Interviewer: The target is a FeoA family protein from Thermoanaerobacteraceae: MDKRPNLCPLTLLKNGSKARIAYFTAGAQAEKRLKALGLAPGKEIVKISGLPFHGPVVVNVNHSQVALGYGLAQRVMVEVLDEGTTGR

The starting binder is an antibody Fv, numbered sequentially along each chain: VH: EVQLVESGAEVKKPGSSVKVSCKASGGFSDRSQISWVRQAPGQGLEWMGRIFPVFGDTRYAQKFQGRVTITADESTSTAYMELSSLRSEDTAVYYCARTSPGNDLGVLKYWGQGTTVTVSS VL: QSALTQPASVSGSLGQSVTISCTGTSSDIGYDGEVSWYQQHPGKAPNLMIYDENRASGVSNRFSGSKSGNTASLTISGLQAEDEADYYCSSSDIDNNIVFGGGTKLTVL

Structure prediction before any mutation:
């Protein structure tokens, strides 16, 4: 059976999508920063926005909006649960 | 076992381009990323950029921005690095290198054998 | 600073220990918190020795890594002739670029 998990970096998640954090590709200090913002493996998020080119990524987690720098967001691997329909 | 096999040595004239290939045994289904690292004779390692082959997402070191293009072909399990507007200081060994899933992206666990590119007039 | 700082060379006698330092900034080692070490013999590709404080598969327990703040260290105990090589550290930076040190030539006396 072909196994194709819906994993992608948070930076490639379509705006408006719901996803679950799978794991981080980060060193211990960067991981601590992510966890301090409320992001952890197993948490569900909604991607609110990413700037058109290379800017902050905003997600909704635990009913709060959290802004991540682009490089930190690249360290977040997510499993897509519900793909967004927002075209921007 | 994961192996990366690079294309053969190249001799190029200044102003031309070179495209080096890197075939990854086991393919790209494990969500690993491929980086390109070069080493001029007698010099250190220099990161050029990387690709996430499944998505085509790329990142280039600022020094090479505008001259380097990194691509991948999932159907052939091959990544490519193309460097344009070659100059004599681009003479180097070019390595591809691969992370394992779950490691930090800076951990280059598997390396190709290196491709020597010589730029001379 | 866009590169990690390593001494250009270190030396040690057979059977002794040496330590190679790798110093970065809060924008690389201090930001990411993981440092990797590579060994390179002449004419060969680099070989991963240490990632963070872990030895890569098949690497002798004579090699160990440590870090504190913006500085990492590779310690090689019980020096052997085959340890003579170039050693590079690396880290990811805040923008998720890979940054290498300039390399250290280890000479075994």
């Amino acid at each position: 059976m072909d196994k194709r998990p819906n994993l992608c970096p948070l930076t490639l998640l379509k705006n408006g999508s719901k996803a679950r954090i799978a794991y981080f590709t980060a060193g211990a200090q960067a991981e601590k920063r992510l966890k301090a913002l409320g992001l952890a493996p197993g948490k569900e998020i909604v991607k609110i926005s990413g700037l058109p080119f290379h800017g902050p990524v905003v997600v909704n987690v635990n009913h709060s909006q959290v802004a991540l720098g682009y490089g930190l967001a690249q360290r977040v691997m997510v499993e897509v649960l519900d793909e967004g329909t927002t075209g921007r | 076992e994961v192996q990366l096999v690079e294309s053969g040595a190249e001799v190029k004239k200044p102003g031309s381009s070179v495209k080096v290939s890197c075939k990854a045994s086991g393919g790209f289904s494990d969500r690993s990323q491929i980086s390109w690292v070069r080493q001029a004779p007698g010099q250190g390692l220099e990161w050029m950029g990387r690709i996430f082959p499944v998505f085509g997402d790329t990142r280039y070191a600022q020094k090479f921005q505008g001259r380097v293009t990194i691509t991948a072909d999932e159907s052939t399990s091959t990544a490519y690095m193309e460097l344009s507007s070659l100059r004599s200081e681009d003479t180097a060994v070019y390595y591809c290198a691969r992370t394992s899933p779950g490691n930090d992206l800076g951990v280059l666990k598997y390396w190709g054998q290196g491709t020597t590119v010589t730029v001379s007039s | 600073q866009s590169a990690l700082t390593q001494p250009a060379s270190v030396s040690g006698s057979l059977g002794q220990s040496v330590t190679i330092s790798c110093t970065g900034t809060s924008s690389d080692i201090g930001y990411d918190g993981e440092v990797s070490w590579y060994q390179q013999h002449p004419g060969k590709a680099p070989n991963l020795m240490i990632y963070d404080e872990n030895r890569a598969s098949g690497v002798s327990n004579r090699f160990s890594g440590s870090k504190s703040g913006n500085t990492a260290s590779l310690t090689i105990s019980g020096l052997q002739a085959e340890d003579e090589a170039d050693y590079y550290c690396s880290s990811s930076d805040i923008d998720n670029n890979i940054v290498f040190g300039g390399g250290t030539k280890l000479t075994v006396l």

Where do they meet?

Designer: In the heavy-chain loops, Phe52, Phe55 and Asp57 cover a largely nonpolar patch formed by target Cys8, Pro9, Leu12 and Met77, while Asp104 meets target Ala26 and Gly27. The light-chain loops reach target Arg33, Gly71 and Arg75, all in helices. These structures and all effects on binding are computed estimates, presumably reasonable, but not measurements.

Interviewer: The starting design is our reference. In CDR-L1, light-chain Tyr31 lies against target Arg33 and hydrogen-bonds to it through its own backbone. Should Tyr31→Gln be considered a downgrade?

Designer: Yes, a large predicted downgrade, with no reliable placement on the target. A flexible polar amide may be a poor substitute for the ring here.

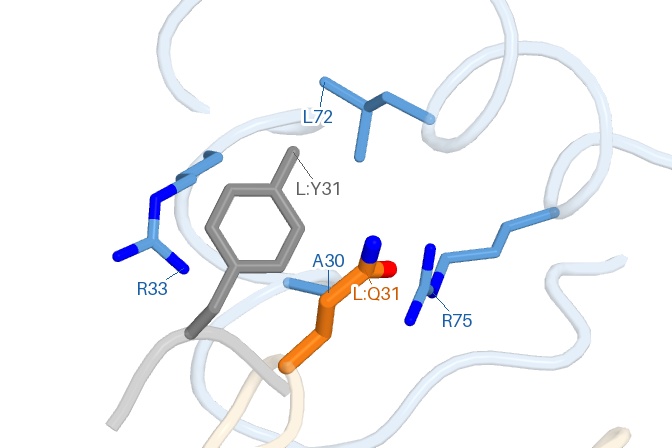
Light-chain Tyr31→Gln is overlaid on the reference pose, with the old side chain gray, the new one orange, and target Ala30, Arg33, Leu72 and Arg75 blue. Dashes in these pictures mark polar contacts in a single prediction; only those that persist from model to model count as bonds in the text.

Interviewer: Heavy-chain Asn103, in CDR-H3, grazes target Thr25. Is Asn103→Ser predicted to be the better binder?

Designer: No, predicted worse. Serine brushes target Thr25 and Ala26, and such marginal contacts don't explain the loss.

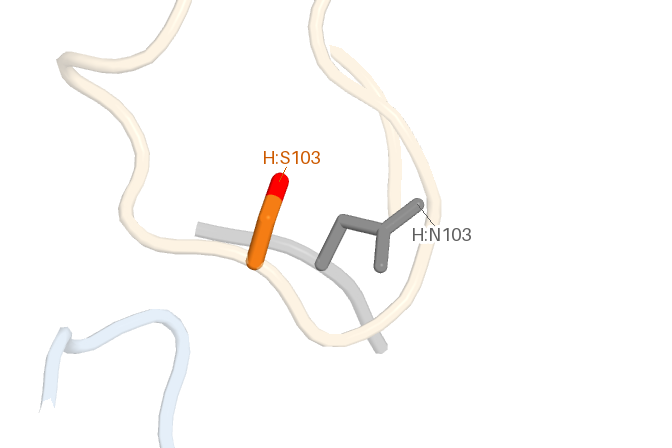
Heavy-chain Asn103→Ser is shown with no target residue close enough to draw.

Interviewer: Light-chain Asp95, in CDR-L3, just reaches target Gly71. Might Asp95→Phe bind more poorly?

Designer: Yes, much poorer binding is expected, and the pose becomes uncertain. Perhaps a bulky ring cannot fit so near the target helix.

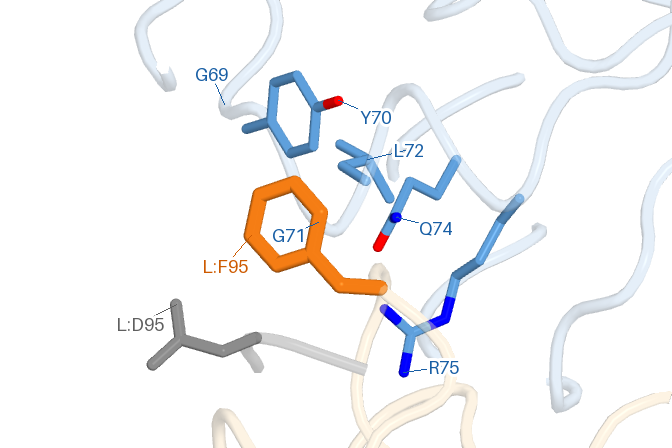
Light-chain Asp95→Phe is overlaid on the reference pose beside target Tyr70, Gly71, Gln74 and Arg75.

Interviewer: Nearby, light-chain Asp93 makes no lasting target contact. Is Asp93→Asn a step down?

Designer: No, the prediction is essentially a lateral move. Asparagine doesn't engage the target either, which suggests this charge matters little. The reference keeps aspartate.

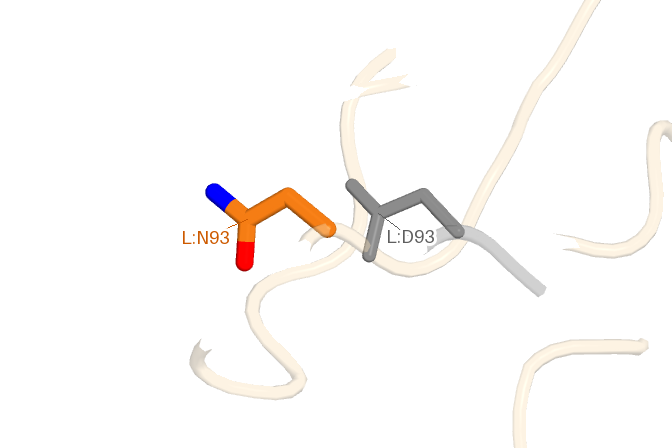
Light-chain Asp93→Asn appears without any nearby target residue.

Interviewer: Heavy-chain Phe55, in CDR-H2, rests on target Cys8, Pro9 and Leu12. Does Phe55→Leu make a better binder?

Designer: No, it is predicted to be far worse, and no dependable complex emerges. Leucine is still hydrophobic, so the patch probably needs the reach and flat face of a ring.

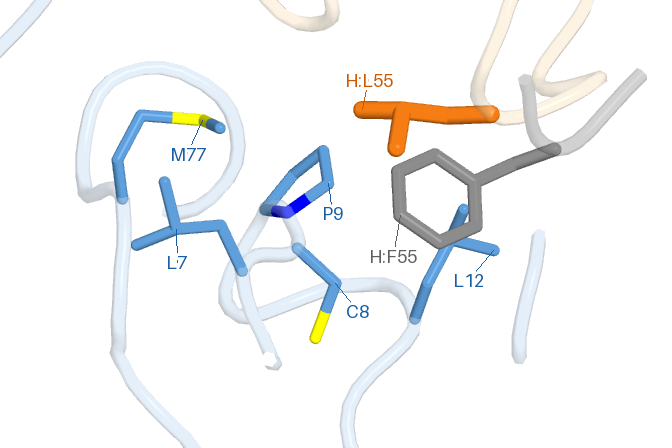
Heavy-chain Phe55→Leu is shown with target Leu7, Cys8, Pro9, Leu12 and Met77.

Interviewer: Heavy-chain Lys109, in CDR-H3, has no regular partner on the target. Might reversing its charge with Lys109→Glu weaken binding?

Designer: No, predicted binding is similar. Glutamate also finds no partner, which may explain the tolerance. Elsewhere, light-chain Glu34 comes against target Gln29, but the mutation isn't carried forward.

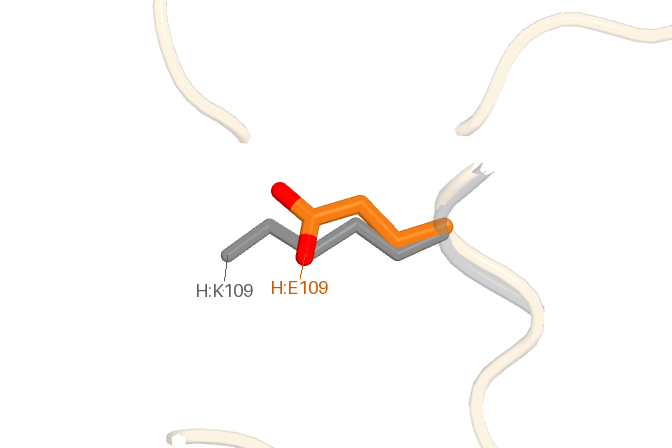
Heavy-chain Lys109→Glu is shown with the reference overlaid on the mutant's pose and no target residue nearby.

Interviewer: Heavy-chain Asp57, in CDR-H2, sits against target Leu12. Should we count Asp57→Ser as a downgrade?

Designer: Yes, a severe one in the prediction, leaving the binding arrangement unresolved. Serine is shorter and neutral, so either reach or charge could be what is missing.

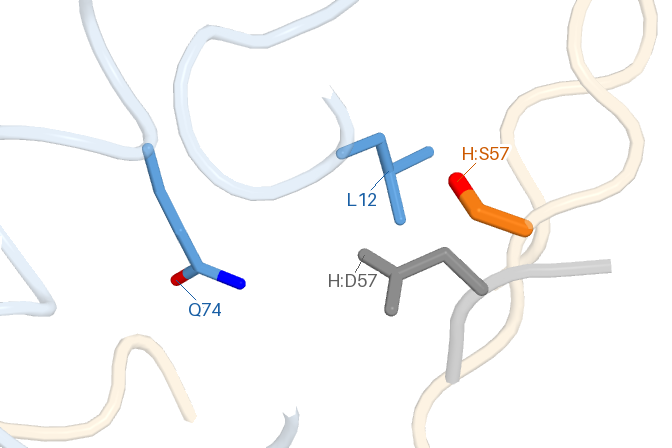
Heavy-chain Asp57→Ser is shown with target Leu12 and Gln74.

Interviewer: Back to heavy-chain Phe55, on the patch around target Pro9. Is Phe55→Asn predicted to bind better?

Designer: No, far worse, without a trustworthy pose. A small polar amide presumably covers little of that nonpolar surface and is costly to remove from water.

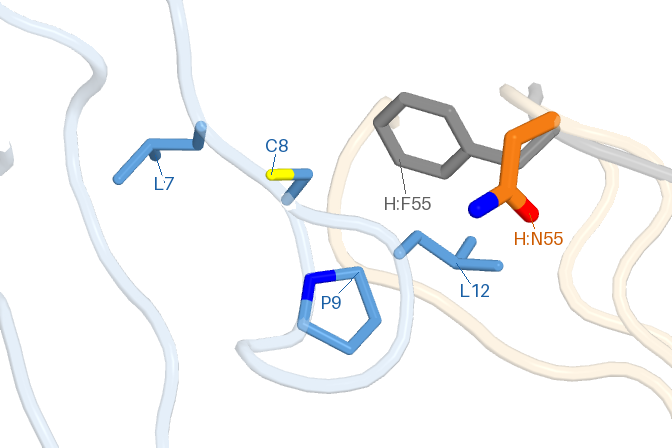
Heavy-chain Phe55→Asn is overlaid on the reference pose beside target Leu7, Cys8, Pro9 and Leu12.

Interviewer: Heavy-chain Asp57→Gly removes the side chain beside target Leu12. Would you expect poorer binding?

Designer: Yes, much poorer binding is expected. The mutant cannot be placed with confidence. As with serine, losing the carboxylate may matter, and glycine could also loosen the loop.

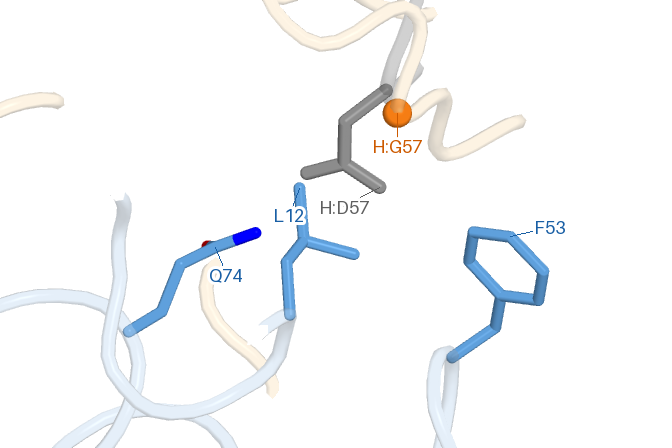
Heavy-chain Asp57→Gly is shown with target Leu12, Phe53 and Gln74.

Interviewer: Heavy-chain Arg31, in CDR-H1, lightly touches target Pro5 and Leu7. Is Arg31→Tyr a downgrade from the reference?

Designer: Yes, a large computed downgrade, with no settled pose. A flexible cation becomes a rigid ring, but the faint original contacts don't account for so big a loss.

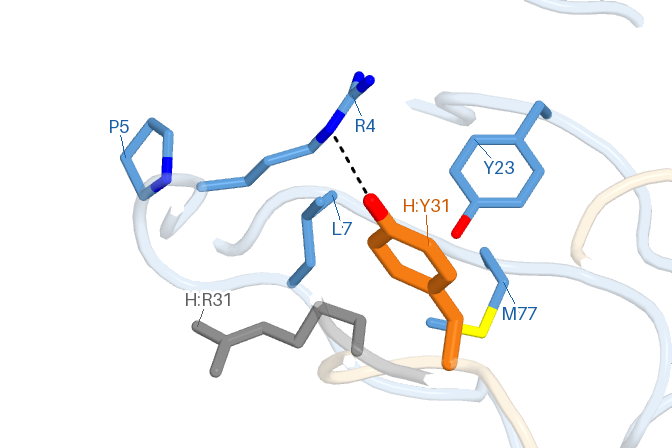
Heavy-chain Arg31→Tyr is shown with target Arg4, Pro5, Leu7, Tyr23 and Met77.

Interviewer: Heavy-chain Asp57→Thr puts a branched side chain where aspartate meets target Leu12. Is this the better binder?

Designer: No, predicted far worse, and again the geometry is uncertain. Threonine, serine and glycine all lack the carboxylate, which points to a need for its charge or hydrogen-bonding geometry.

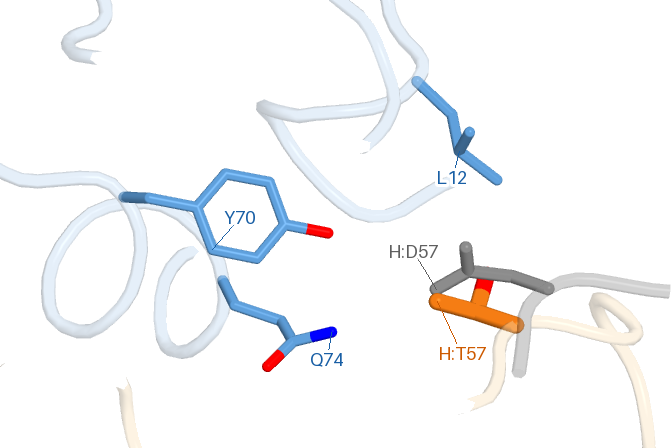
Heavy-chain Asp57→Thr is shown with target Leu12, Tyr70 and Gln74.

Interviewer: Heavy-chain Phe55→Trp enlarges the aromatic group over target Cys8, Pro9 and Leu12. Might it bind more poorly?

Designer: Yes, poorer binding is expected, though the loss is smaller than with leucine or asparagine. Tryptophan keeps those contacts and adds target Leu7 and Met77. A ring seems to preserve the pose, but the larger one may fit less comfortably despite touching more.

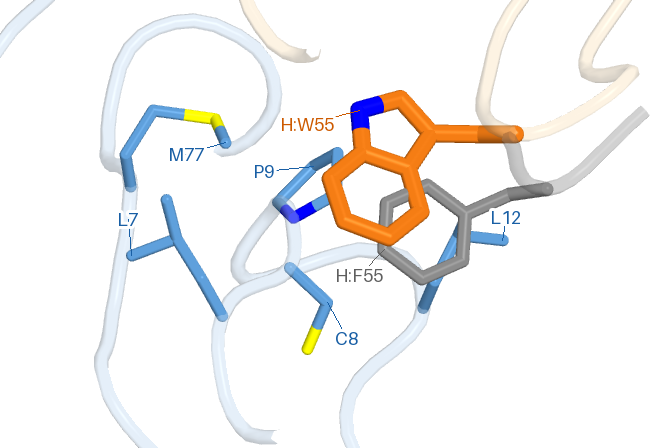
Heavy-chain Phe55→Trp is shown with target Leu7, Cys8, Pro9, Leu12 and Met77.

Interviewer: Heavy-chain Arg59, also in CDR-H2, has no persistent target contact in the reference. Is Arg59→Trp a step down?

Designer: Yes, a steep predicted drop, yielding no convincing complex. The contacts offer no explanation, though the bulky indole might disturb neighbouring loops.

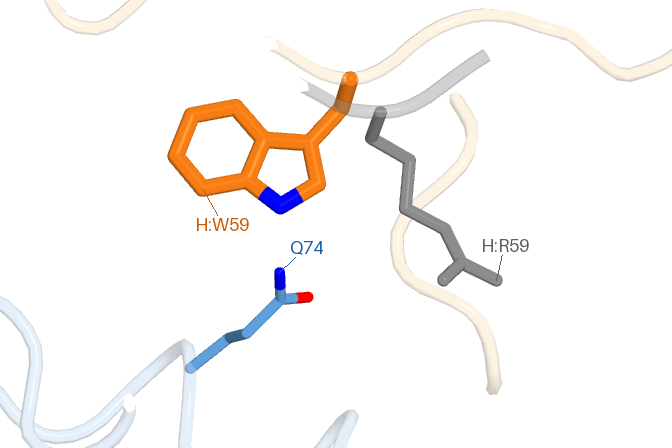
Heavy-chain Arg59→Trp is shown with target Gln74.

Interviewer: Light-chain Asp32, in CDR-L1, forms a salt bridge with target Arg75. Is Asp32→Gln predicted to be the better binder?

Designer: Yes, predicted far better, and it becomes the reference. Glutamine lies against target Arg75 without the salt bridge. Hydrogen bonds appear elsewhere: heavy-chain Arg31 to the backbone of target Arg4, light-chain Asp52 to the backbone of target Ala28, and light-chain Lys67 to target Gln29. A longer, neutral side chain may let the whole binder seat more favorably.

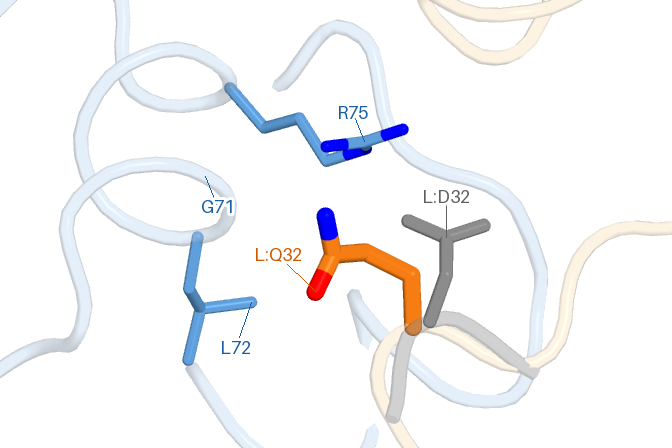
Light-chain Asp32→Gln is shown with target Gly71, Leu72 and Arg75, the earlier binder overlaid on the new pose.

Interviewer: In this reference, light-chain Asn96 of CDR-L3 rests on target Gly71 and hydrogen-bonds to its backbone, as well as to target Gln74 and Arg75. Might Asn96→Asp weaken binding?

Designer: No, it is expected to bind better, so the reference now carries both mutations. Aspartate lies against target Gly71 and Gln74 and forms a salt bridge with Arg75, a plausible source of the gain. Other contacts shift too. Heavy-chain Asp30 meets target Leu7 and hydrogen-bonds to target Tyr23, while heavy-chain Arg31 releases target Arg4 and Leu7, and light-chain Gln32 eases off target Arg75.

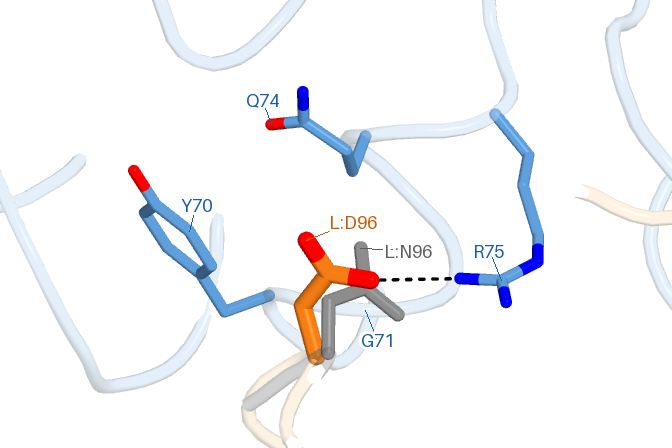
Light-chain Asn96→Asp is shown with target Tyr70, Gly71, Gln74 and Arg75.

Interviewer: Light-chain Tyr31 now lies against target Arg33, Gly69 and Leu72, with hydrogen bonds to Arg33 and the Gly69 backbone. Should Tyr31→Val be considered a downgrade?

Designer: No, it is predicted to be a lateral move, and tyrosine stays. Valine keeps only the bond from its backbone to target Arg33, and light-chain Asp96 loses its packing against target Gly71. The ring therefore seems dispensable here. Valine's nonpolar character may suit the site better than glutamine, but those mutants come from different references.

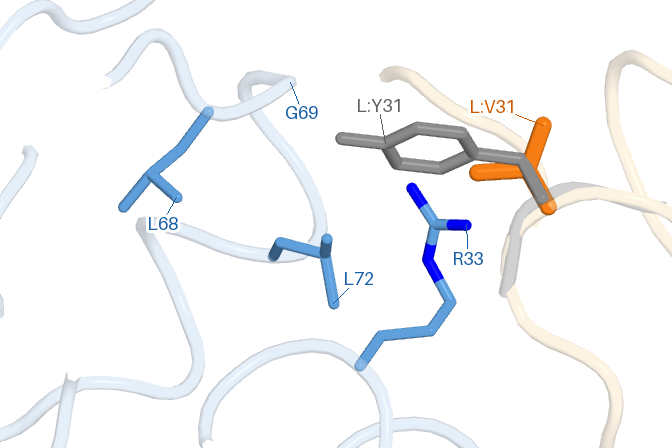
Light-chain Tyr31→Val is shown with target Arg33, Leu68, Gly69 and Leu72.

Interviewer: Light-chain Gln32 now only skims target Gln29, Ala30, Gly71, Leu72 and Arg75. Does the reversion Gln32→Asp give a better binder?

Designer: No, predicted far worse, with no credible pose. Glutamine is thus favored whether light-chain position 96 holds asparagine or aspartate. Perhaps a charge at position 32 is costly to bury or repels the binder's nearby acidic residues.

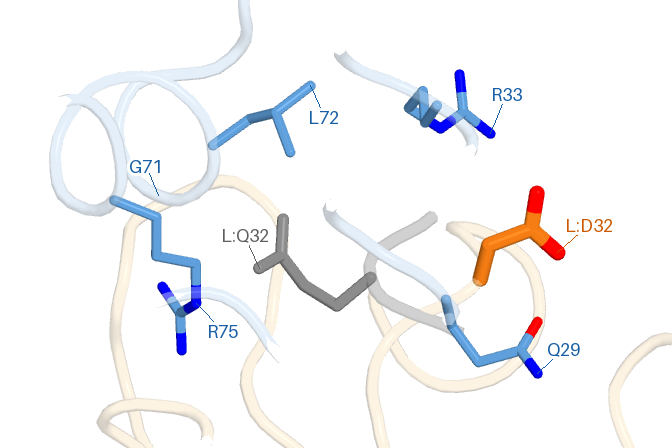
Light-chain Gln32→Asp is overlaid on the reference pose beside target Gln29, Arg33, Gly71, Leu72 and Arg75.

Interviewer: Light-chain Ile94, in CDR-L3, makes backbone-to-backbone hydrogen bonds with target Tyr70 and Gly71. Might Ile94→Leu bind more poorly?

Designer: Yes, much poorer binding is expected. Leucine keeps the bond to target Gly71 but loses the one to Tyr70. Packing also lapses between light-chain Tyr31 and target Gly69, and between light-chain Asp96 and target Gly71. Isoleucine branches closer to the backbone, which may hold this loop in shape.

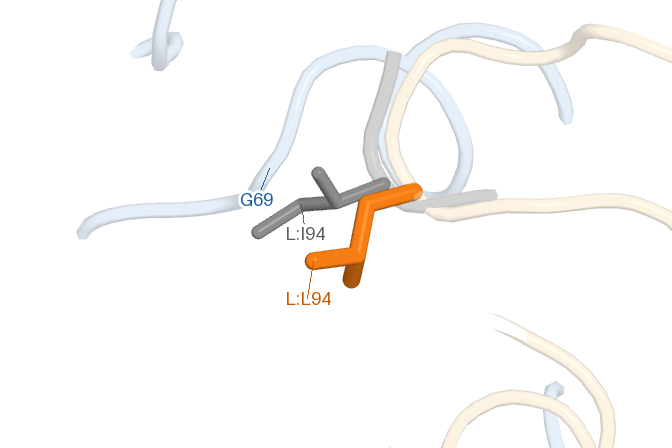
Light-chain Ile94→Leu is shown with target Gly69.

Interviewer: Which design comes out best overall?

Designer: The light-chain Asp32→Gln/Asn96→Asp mutant, which has a confidently modelled interface and is predicted to bind far better than the start: VH: EVQLVESGAEVKKPGSSVKVSCKASGGFSDRSQISWVRQAPGQGLEWMGRIFPVFGDTRYAQKFQGRVTITADESTSTAYMELSSLRSEDTAVYYCARTSPGNDLGVLKYWGQGTTVTVSS VL: QSALTQPASVSGSLGQSVTISCTGTSSDIGYQGEVSWYQQHPGKAPNLMIYDENRASGVSNRFSGSKSGNTASLTISGLQAEDEADYYCSSSDIDDNIVFGGGTKLTVL

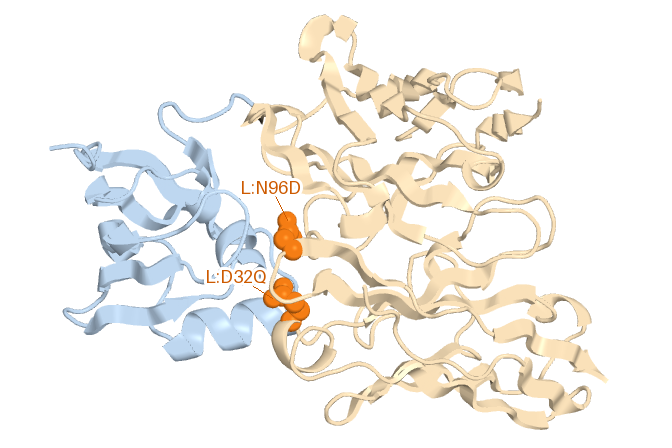
The final complex is shown with the target pale blue, the binder pale orange, and light-chain Asp32→Gln/Asn96→Asp as orange spheres.

Interviewer: What does this target want from a binder?

Designer: The predictions favor aromatic cover for the patch around target Pro9, Leu12 and Met77, supplied by heavy-chain Phe52 and Phe55. At position 55, phenylalanine beats the smaller, polar and larger alternatives tried. They also favor keeping heavy-chain Asp57, Arg31 and Arg59, which in the final model engage target Gln74, Tyr23 and Tyr70 respectively.

Around target Arg75, the placement of charge appears decisive: aspartate is favored at light-chain 96, but neutral glutamine at light-chain 32. Heavy-chain Asp104 and Leu105 also engage that arginine, though no mutant tests them. Isoleucine is preferred at light-chain 94, whose backbone pairs with target Tyr70 and Gly71, while light-chain 31 accepts tyrosine or valine.

The predictions argue against large aromatics at heavy-chain 31 and 59 or light-chain 95, glutamine at light-chain 31, serine at heavy-chain 103, and small neutral residues at heavy-chain 57.